# Fitting a helical minibinder to a DUF1659 domain

A site built from both helix and strand poses a double chemical problem. A binder must cover nonpolar side chains while leaving nearby backbone groups and charges with either a partner or access to water. The target here, a DUF1659 domain-containing protein from Fretibacterium, presented such a site to an 80-residue minibinder.

Target sequence: MAVVENARRSGVSVKLNAGNDLLTGRMIVKSCSLGKIKPEADAEKVMRIVDLLAAVLEYPAVRVERTEVRSLEKV

Starting binder sequence: NNSVKYKIKLFIKEGKEVFSEAMKSMNDIQKKSAKEAQKKFVEIMEKDGSKKIEQLSEKEVKKLAREVAEAFIDLNVPNQ

Folding the sequences together gives this model.
């Protein structure tokens, strides 16, 4: 019995440094979602959008996170 | 201020025009993805757009908006 694994669309969010919390001193992290992207889109294409947006976003990016979903099917 | 608000609106308008033009040649599956990407594009600028846009000329705003919109399409819209 063979099992196939198919990449589904993945979520991408840009984590932004929105300053420090006055009570805890910890960085306030704001999320900017880029939506659900094609499974074949590579990380370079994702980072290009982040670089382009840097000129117009209020807060600087501290990291970019990609959450992948894969479906498993018996064939 | 008014200059920042104007340039954010200009950015959004120019980007929407790129989405609209691209959708003319798309099938229904591609259009669905493009509309979702367009919505996200607008949400980002309305929510997280910044005073820094004032530092750009109108020409630069339009150019950047087109580049961002094209990149959103490339990331989100499936190939035929």
């Amino acid at each position: 019995m063979a099992v196939v694994e198919n990449a589904r669309r993945s979520g991408v969010s840009v984590k932004l440094n929105a300053g420090n919390d006055l009570l805890t001193g910890r960085m306030i992290v704001k999320s900017c979602s880029l939506g659900k992207i094609k499974p074949e889109a590579d990380a370079e294409k994702v980072m290009r959008i982040v670089d382009l947006l840097a000129a117009v976003l209020e807060y600087p990016a501290v990291r970019v996170e990609r959450t992948e979903v894969r479906s498993l099917e018996k064939v | 201020n008014n200059s920042v608000k104007y340039k954010i609106k200009l950015f959004i308008k120019e980007g929407k025009e790129v989405f609209s033009e691209a959708m003319k040649s798309m099938n229904d599956i591609q259009k669905k993805s493009a509309k979702e990407a367009q919505k996200k594009f607008v949400e980002i600028m309305e929510k997280d757009g910044s005073k820094k846009i004032e530092q750009l000329s109108e020409k630069e705003v339009k150019k950047l908006a087109r580049e961002v919109a094209e990149a959103f399409i490339d990331l989100n819209v499936p190939n035929q």

All structures and binding outcomes described here were computed rather than measured.

At the start, the binder's fourth helix lay against target helix residues Lys45, Val46, Ile49, Leu52 and Leu53. Its second helix met the target strand from Cys32 to Gly35, and binder residues between Met45 and Ile53 gathered around target Val56. Each variant was compared with the parent sequence, meaning the best design up to that point.

## 1. Leu75Tyr

With Leu75Tyr, predicted affinity for the target worsened. In the binder's fourth helix, leucine had nestled among target Ile37, Lys45, Val46 and Ile49. Tyrosine kept the backbone hydrogen bond with target Lys38 but traded Lys45 and Val46 for target Val12 and Leu34. Its long ring probably fitted this recess less well, and leucine was retained.

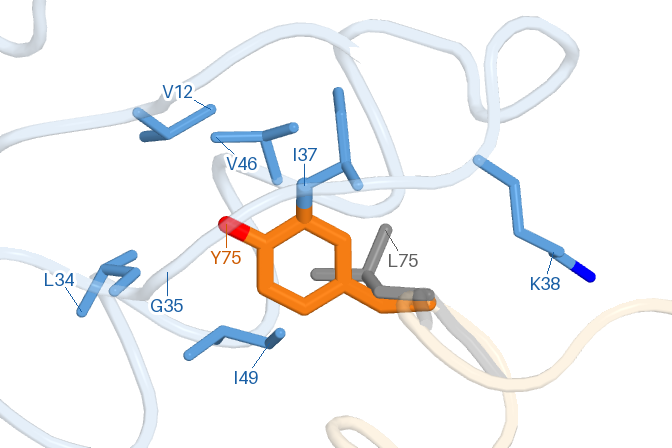
Leu75Tyr, with the old side chain in gray, the new one in orange and target residues, including Val12, Leu34, Ile37, Val46 and Ile49, in blue. These views use one predicted model apiece and draw its polar contacts as dashes; some don't hold up in repeat predictions, and the text doesn't count them.

## 2. Val68Tyr

Computationally, the binder carrying Val68Tyr bound less favorably than the parent sequence. Valine, on the fourth helix, had rested against target Leu52 and Leu53. Tyrosine also reached target Ile49, and other contacts formed elsewhere, but binder Leu64 lost target Leu52. The added bulk may have disturbed the fit between the helices, so valine stayed.

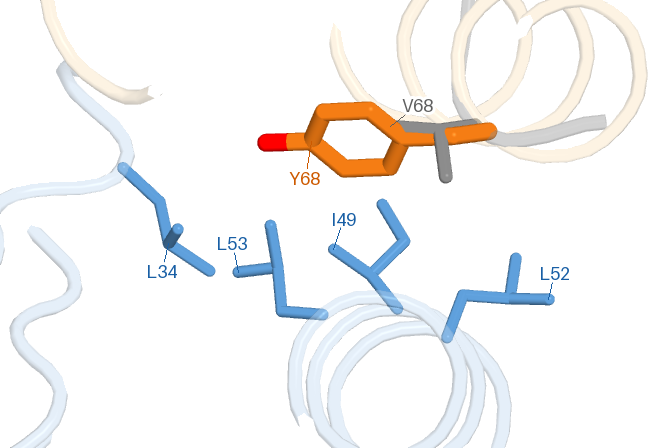
Val68Tyr beside target Leu34, Ile49, Leu52 and Leu53.

## 3. Lys40Val

Lys40Val was predicted to give a better binder. Lysine had stretched from the second helix along target Ser33, Leu34 and Gly35, whereas valine touched only Leu34. Binder Ile44 now reached target Leu53, and binder Ser50 gained a hydrogen bond to the backbone of target Val56. A compact, uncharged side chain plausibly suited the nonpolar Leu34 and let neighboring residues settle. This variant became the parent sequence.

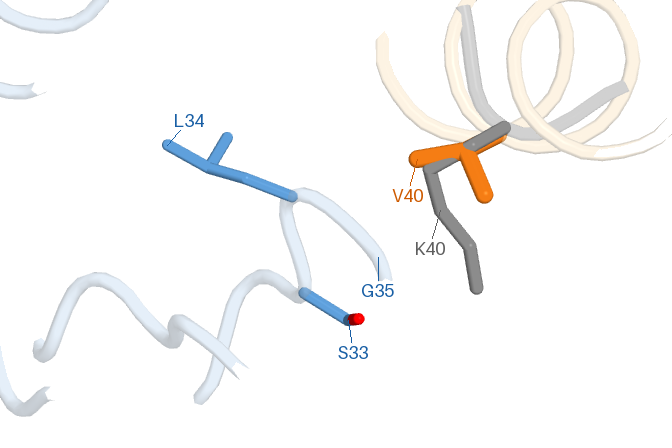
Lys40Val next to target Ser33, Leu34 and Gly35.

## 4. Asp48Ala

Asp48Ala left the modelled strength of the interaction essentially undisturbed. At the end of the second helix, aspartate had formed a salt bridge with target Lys30 and a backbone hydrogen bond with target Glu58. Alanine only grazed target Val56, Leu57 and Glu58. The polar contacts apparently brought little net benefit, perhaps because water competed for them. The edit was not kept.

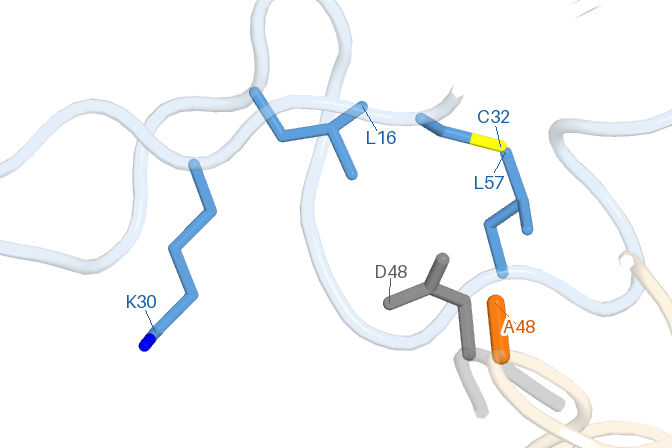
Asp48Ala with target Leu16, Lys30, Cys32 and Leu57.

## 5. Leu75His

After Leu75His, computed affinity declined. Histidine preserved most of leucine's packing, lost target Ala41, and formed hydrogen bonds to the backbone of target Lys45 and Val46. Elsewhere, binder Glu36 gained a salt bridge with target Arg9, while binder Ser50 lost its added hydrogen bond. The new bonds probably did not repay the cost of placing a polar ring among nonpolar side chains. Leucine remained.

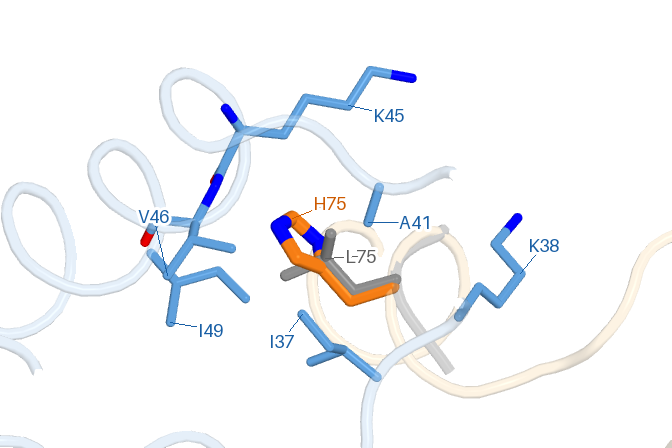
Leu75His among target Ile37, Lys38, Ala41, Lys45, Val46 and Ile49.

## 6. Leu75Phe

In the calculations, the Leu75Phe variant bound less well than the parent sequence and was set aside. Phenylalanine reached target Val12 but gave up target Ala41 and Lys45, and binder Ser33 and Asn76 lost their hydrogen bonds to target Arg9. Since this ring is nonpolar, polarity alone could not explain the results at position 75. A preference for leucine's branched shape over a flat ring would account for tyrosine, histidine and phenylalanine alike.

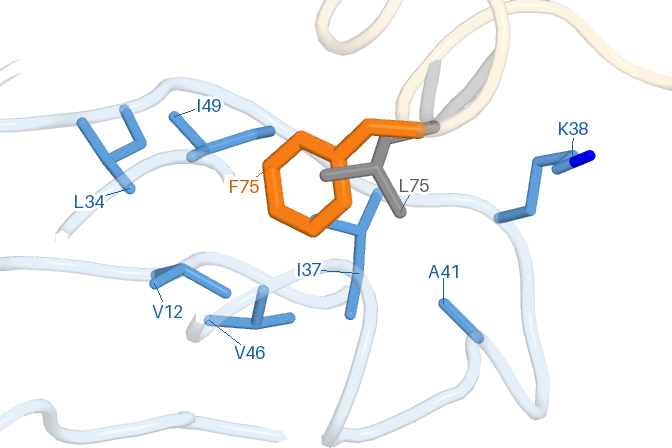
Leu75Phe among target residues including Val12, Ile37, Ala41, Val46 and Ile49.

## 7. Val61Thr

Val61Thr was probably a neutral change, according to the prediction. Neither residue made a lasting contact with the target from this position on the fourth helix. Threonine resembles valine in shape, and its hydroxyl had no target partner. Valine was left in place.

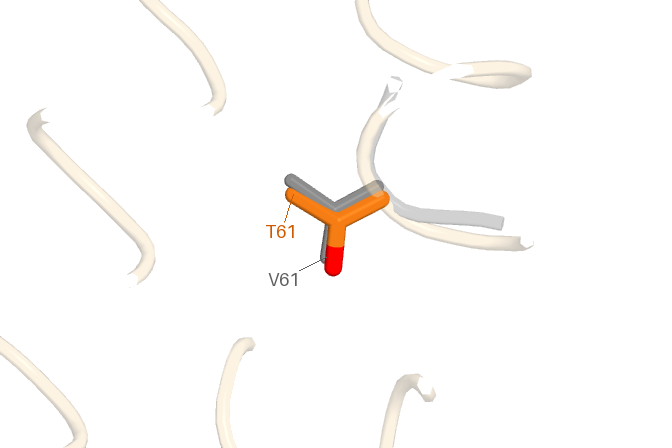
Val61Thr, with no target residue near enough to be drawn.

## 8. Ile53Tyr

With Ile53Tyr, the interaction was expected to be about as strong as before. Both side chains lay against target Val56 from the third helix. Nearby contacts shifted: binder Lys51 gained a backbone hydrogen bond to target Glu58, for example, while binder Ile44 lost target Leu53. Gains and losses may have cancelled, and isoleucine stayed.

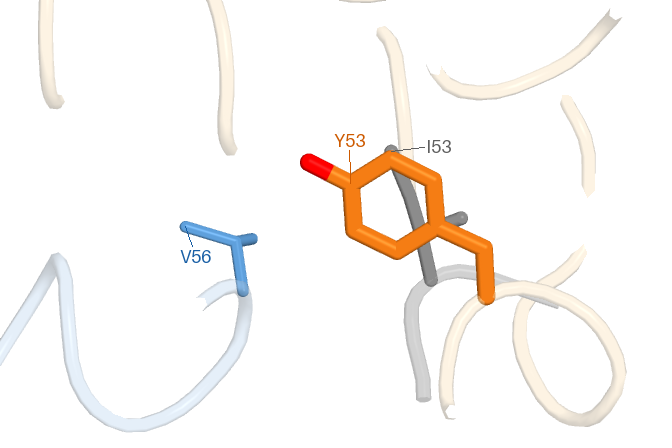
Ile53Tyr beside target Val56.

## 9. Lys47Tyr

Lys47Tyr lowered the predicted affinity and was discarded. Lysine and tyrosine each only brushed target Lys30 from the second helix. The hydrogen bond between binder Ser33 and target Arg9 disappeared, but the contacts at the edited position did not explain the result.

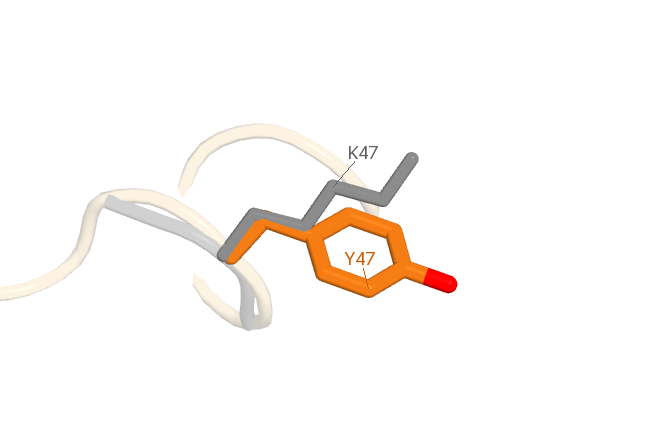
Lys47Tyr, with no target residue close enough to appear.

## 10. Leu64Met

The binder carrying Leu64Met was computed to bind less favorably than the parent sequence. Leucine had covered target Leu52 from the fourth helix, whereas methionine moved to target Ala55 and Val56. Binder Ile44 also lost target Leu53, and binder Ser50 lost a hydrogen bond to target Val56. Nonpolar character was apparently insufficient without the same placement, and leucine was retained.

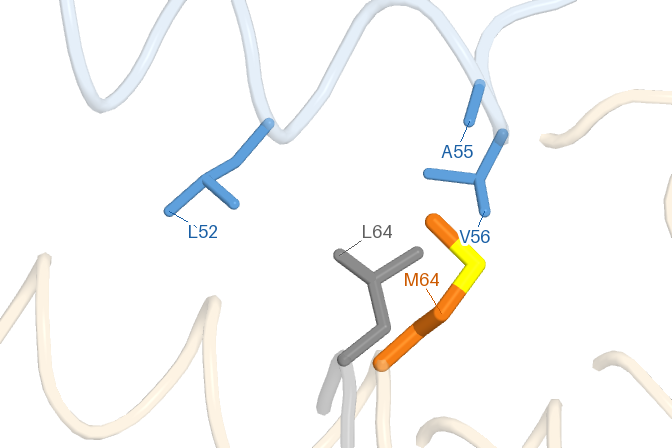
Leu64Met near target Leu52, Ala55 and Val56.

## 11. Asn76Tyr

The prediction marked Asn76Tyr as a probable improvement. At the end of the fourth helix, asparagine had offered only a backbone hydrogen bond to target Arg9. Tyrosine kept this, laid its ring along target Gly35, Lys36 and Ile37, and hydrogen-bonded to the backbone of target Leu34 and Lys36.

Glycine leaves a strand's backbone accessible, so a flat ring tipped with a hydroxyl can both cover the surface and pair with its polar groups. That combination likely outweighed the loss of the salt bridge between binder Asp48 and target Lys30. Lys40Val/Asn76Tyr became the parent sequence.

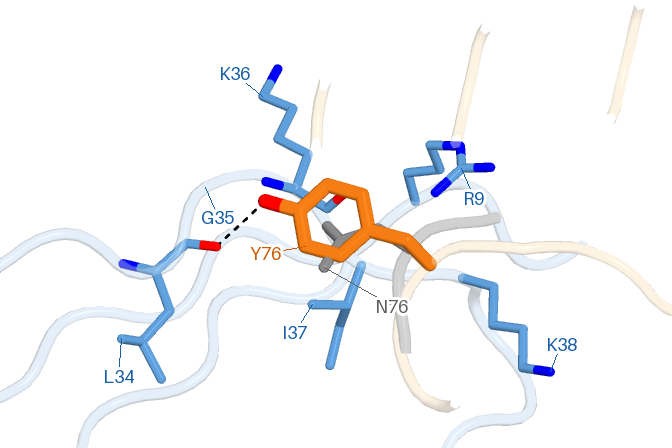
Asn76Tyr with target Arg9 and the stretch from Leu34 to Lys38.

## 12. Gln38Phe

Gln38Phe left predicted binding much as it was. Neither side chain engaged the target steadily from this position on the second helix. Binder Val68 picked up target Ile49 while binder Lys52 lost its packing against target Ala55, with no evident net effect. The edit was not carried forward.

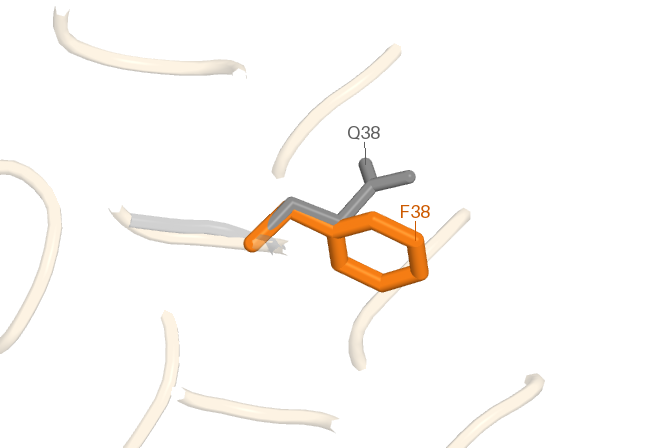
Gln38Phe, with no target residue within drawing distance.

## 13. Phe72Asp

With Phe72Asp, modelled affinity fell. Phenylalanine had pressed against target Ile49 from the fourth helix, and aspartate still touched that residue. However, a broad nonpolar face had become a small charged group, which is costly to remove from water. That cost probably explained the decline, and phenylalanine stayed.

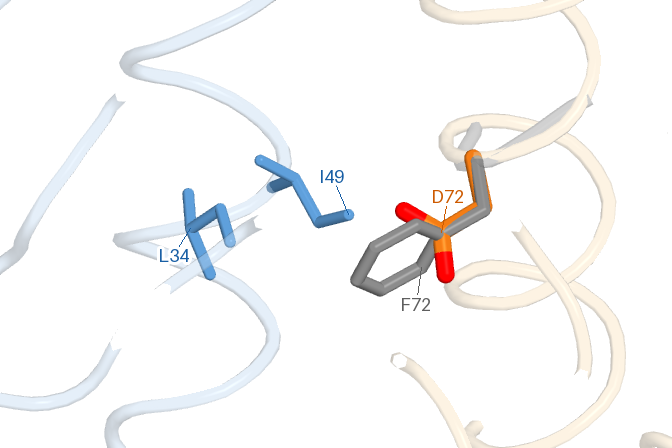
Phe72Asp beside target Leu34 and Ile49.

## 14. Leu64Phe

Computationally, the Leu64Phe variant compared unfavorably with the parent sequence and was dropped. The ring met target Ala55 instead of Leu52, and binder Lys52 lost its own contact with Ala55. Methionine had also abandoned target Leu52, which suggested that covering this residue was the useful role of binder Leu64.

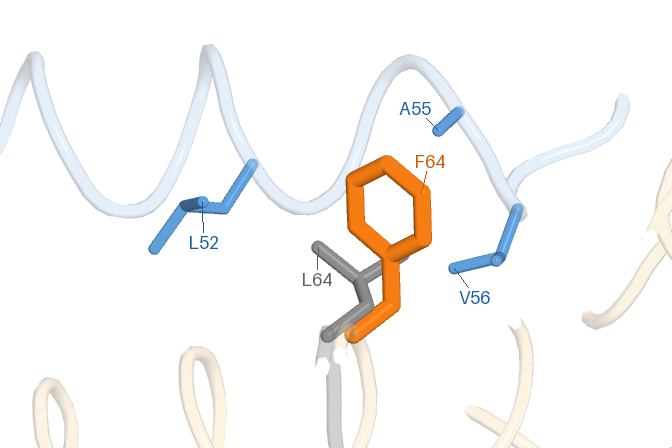
Leu64Phe near target Leu52, Ala55 and Val56.

## 15. Val40Trp

Val40Trp was predicted to give a poorer binder. Tryptophan spread beyond target Leu34 to target Ser33 and Gly35, recovering the original lysine's footprint, and binder Ile44 also reached Leu34. Valine had now outperformed both a long charged residue and a large aromatic one, suggesting that compactness mattered here. It was retained.

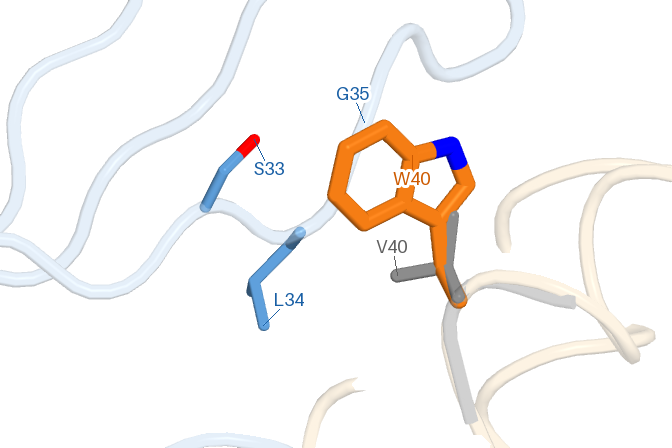
Val40Trp next to target Ser33, Leu34 and Gly35.

## 16. Phe72Tyr

Owing to Phe72Tyr, the modelled interaction was severely undermined. Tyrosine met target Ile49 just as phenylalanine had, so the contacts did not account for so large a loss. One possibility was that the added hydroxyl entered a tight, nonpolar space without a hydrogen-bonding partner. The edit was rejected.

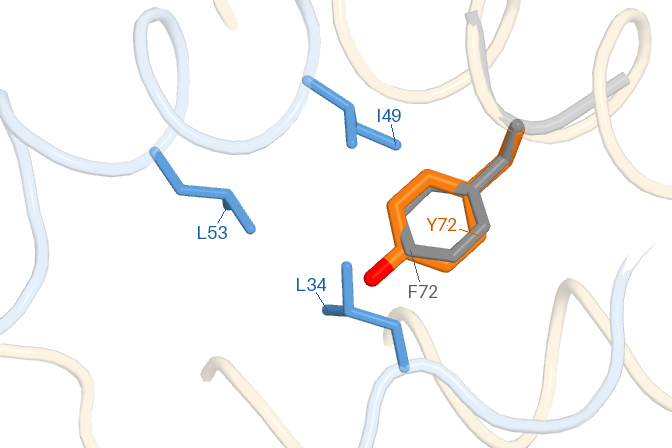
Phe72Tyr among target Leu34, Ile49 and Leu53.

## 17. Phe72Glu

Following Phe72Glu, predicted affinity worsened. Glutamate maintained the contact with target Ile49, and binder Asp48 gained one with target Cys32. Like aspartate and tyrosine, however, glutamate brought polar oxygen to a position that seemed to favor plain hydrocarbon. Phenylalanine was kept.

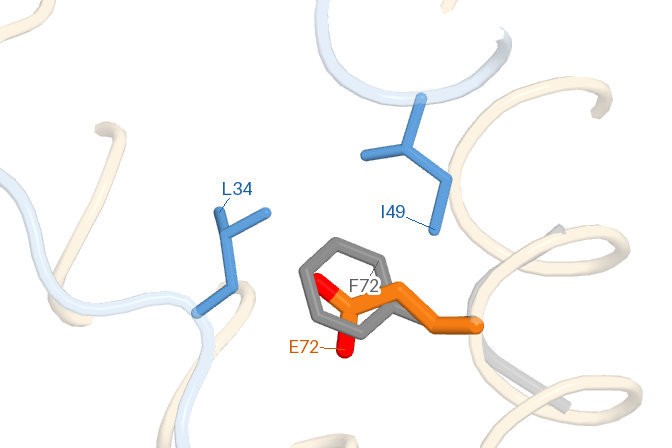
Phe72Glu beside target Leu34 and Ile49.

## 18. Asp74Glu

In the calculations, the binder carrying Asp74Glu bound comparably to the parent sequence. From the fourth helix, both acids made the same salt bridge and packing contact with target Lys45, and the same backbone hydrogen bond to target Lys38. The flexible Lys45 presumably accommodated the extra methylene group. Aspartate remained.

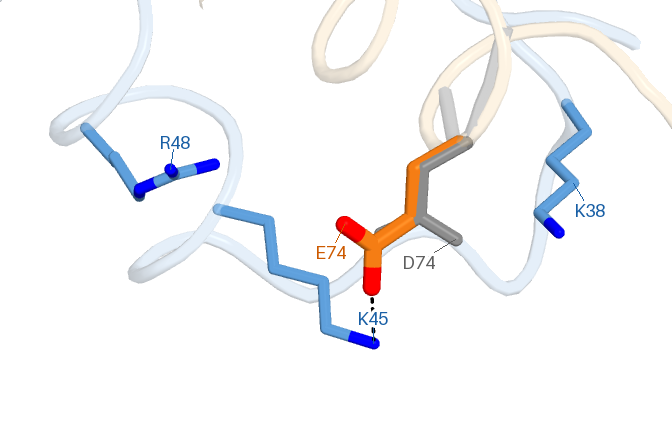
Asp74Glu with target Lys38, Lys45 and Arg48.

## The resulting design

The best design overall was Lys40Val/Asn76Tyr. It was predicted to bind far better than the starting sequence, and its interface was modelled with confidence.

Final binder sequence: NNSVKYKIKLFIKEGKEVFSEAMKSMNDIQKKSAKEAQKVFVEIMEKDGSKKIEQLSEKEVKKLAREVAEAFIDLYVPNQ

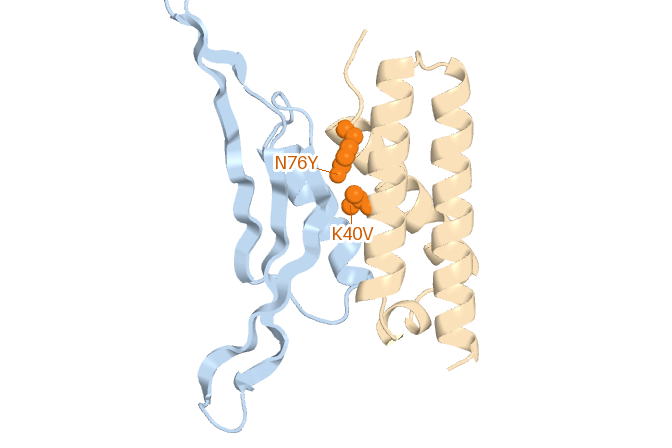
The whole final complex, with the target in pale blue, the binder in pale orange and the Lys40Val/Asn76Tyr side chains as orange spheres.

## What this target wants from a binder

Along the target strand, the predictions favored a compact nonpolar residue at binder position 40, where valine met target Leu34. They also favored tyrosine at position 76, which covered target Gly35 to Ile37 and hydrogen-bonded to the strand's backbone.

Against the target helix, they favored closely fitted hydrocarbon side chains: binder Leu64 and Val68 on target Leu52, binder Phe72 on target Ile49, and binder Leu75 between target Ile37 and the helix. Hydrogen bonds to target Arg9, Lys38 and the backbone around Val56 bordered this core. Either acid served at binder position 74, and the single edits tried at positions 38, 48, 53 and 61 made little difference.

The predictions disfavored long or bulky residues at binder position 40, tyrosine at 47 or 68, replacements at 64 that moved off target Leu52, rings at 75, and polar groups at 72, above all tyrosine's hydroxyl. Touching more of the target was an unreliable guide, and matching the shape and polarity of each patch appeared to matter more.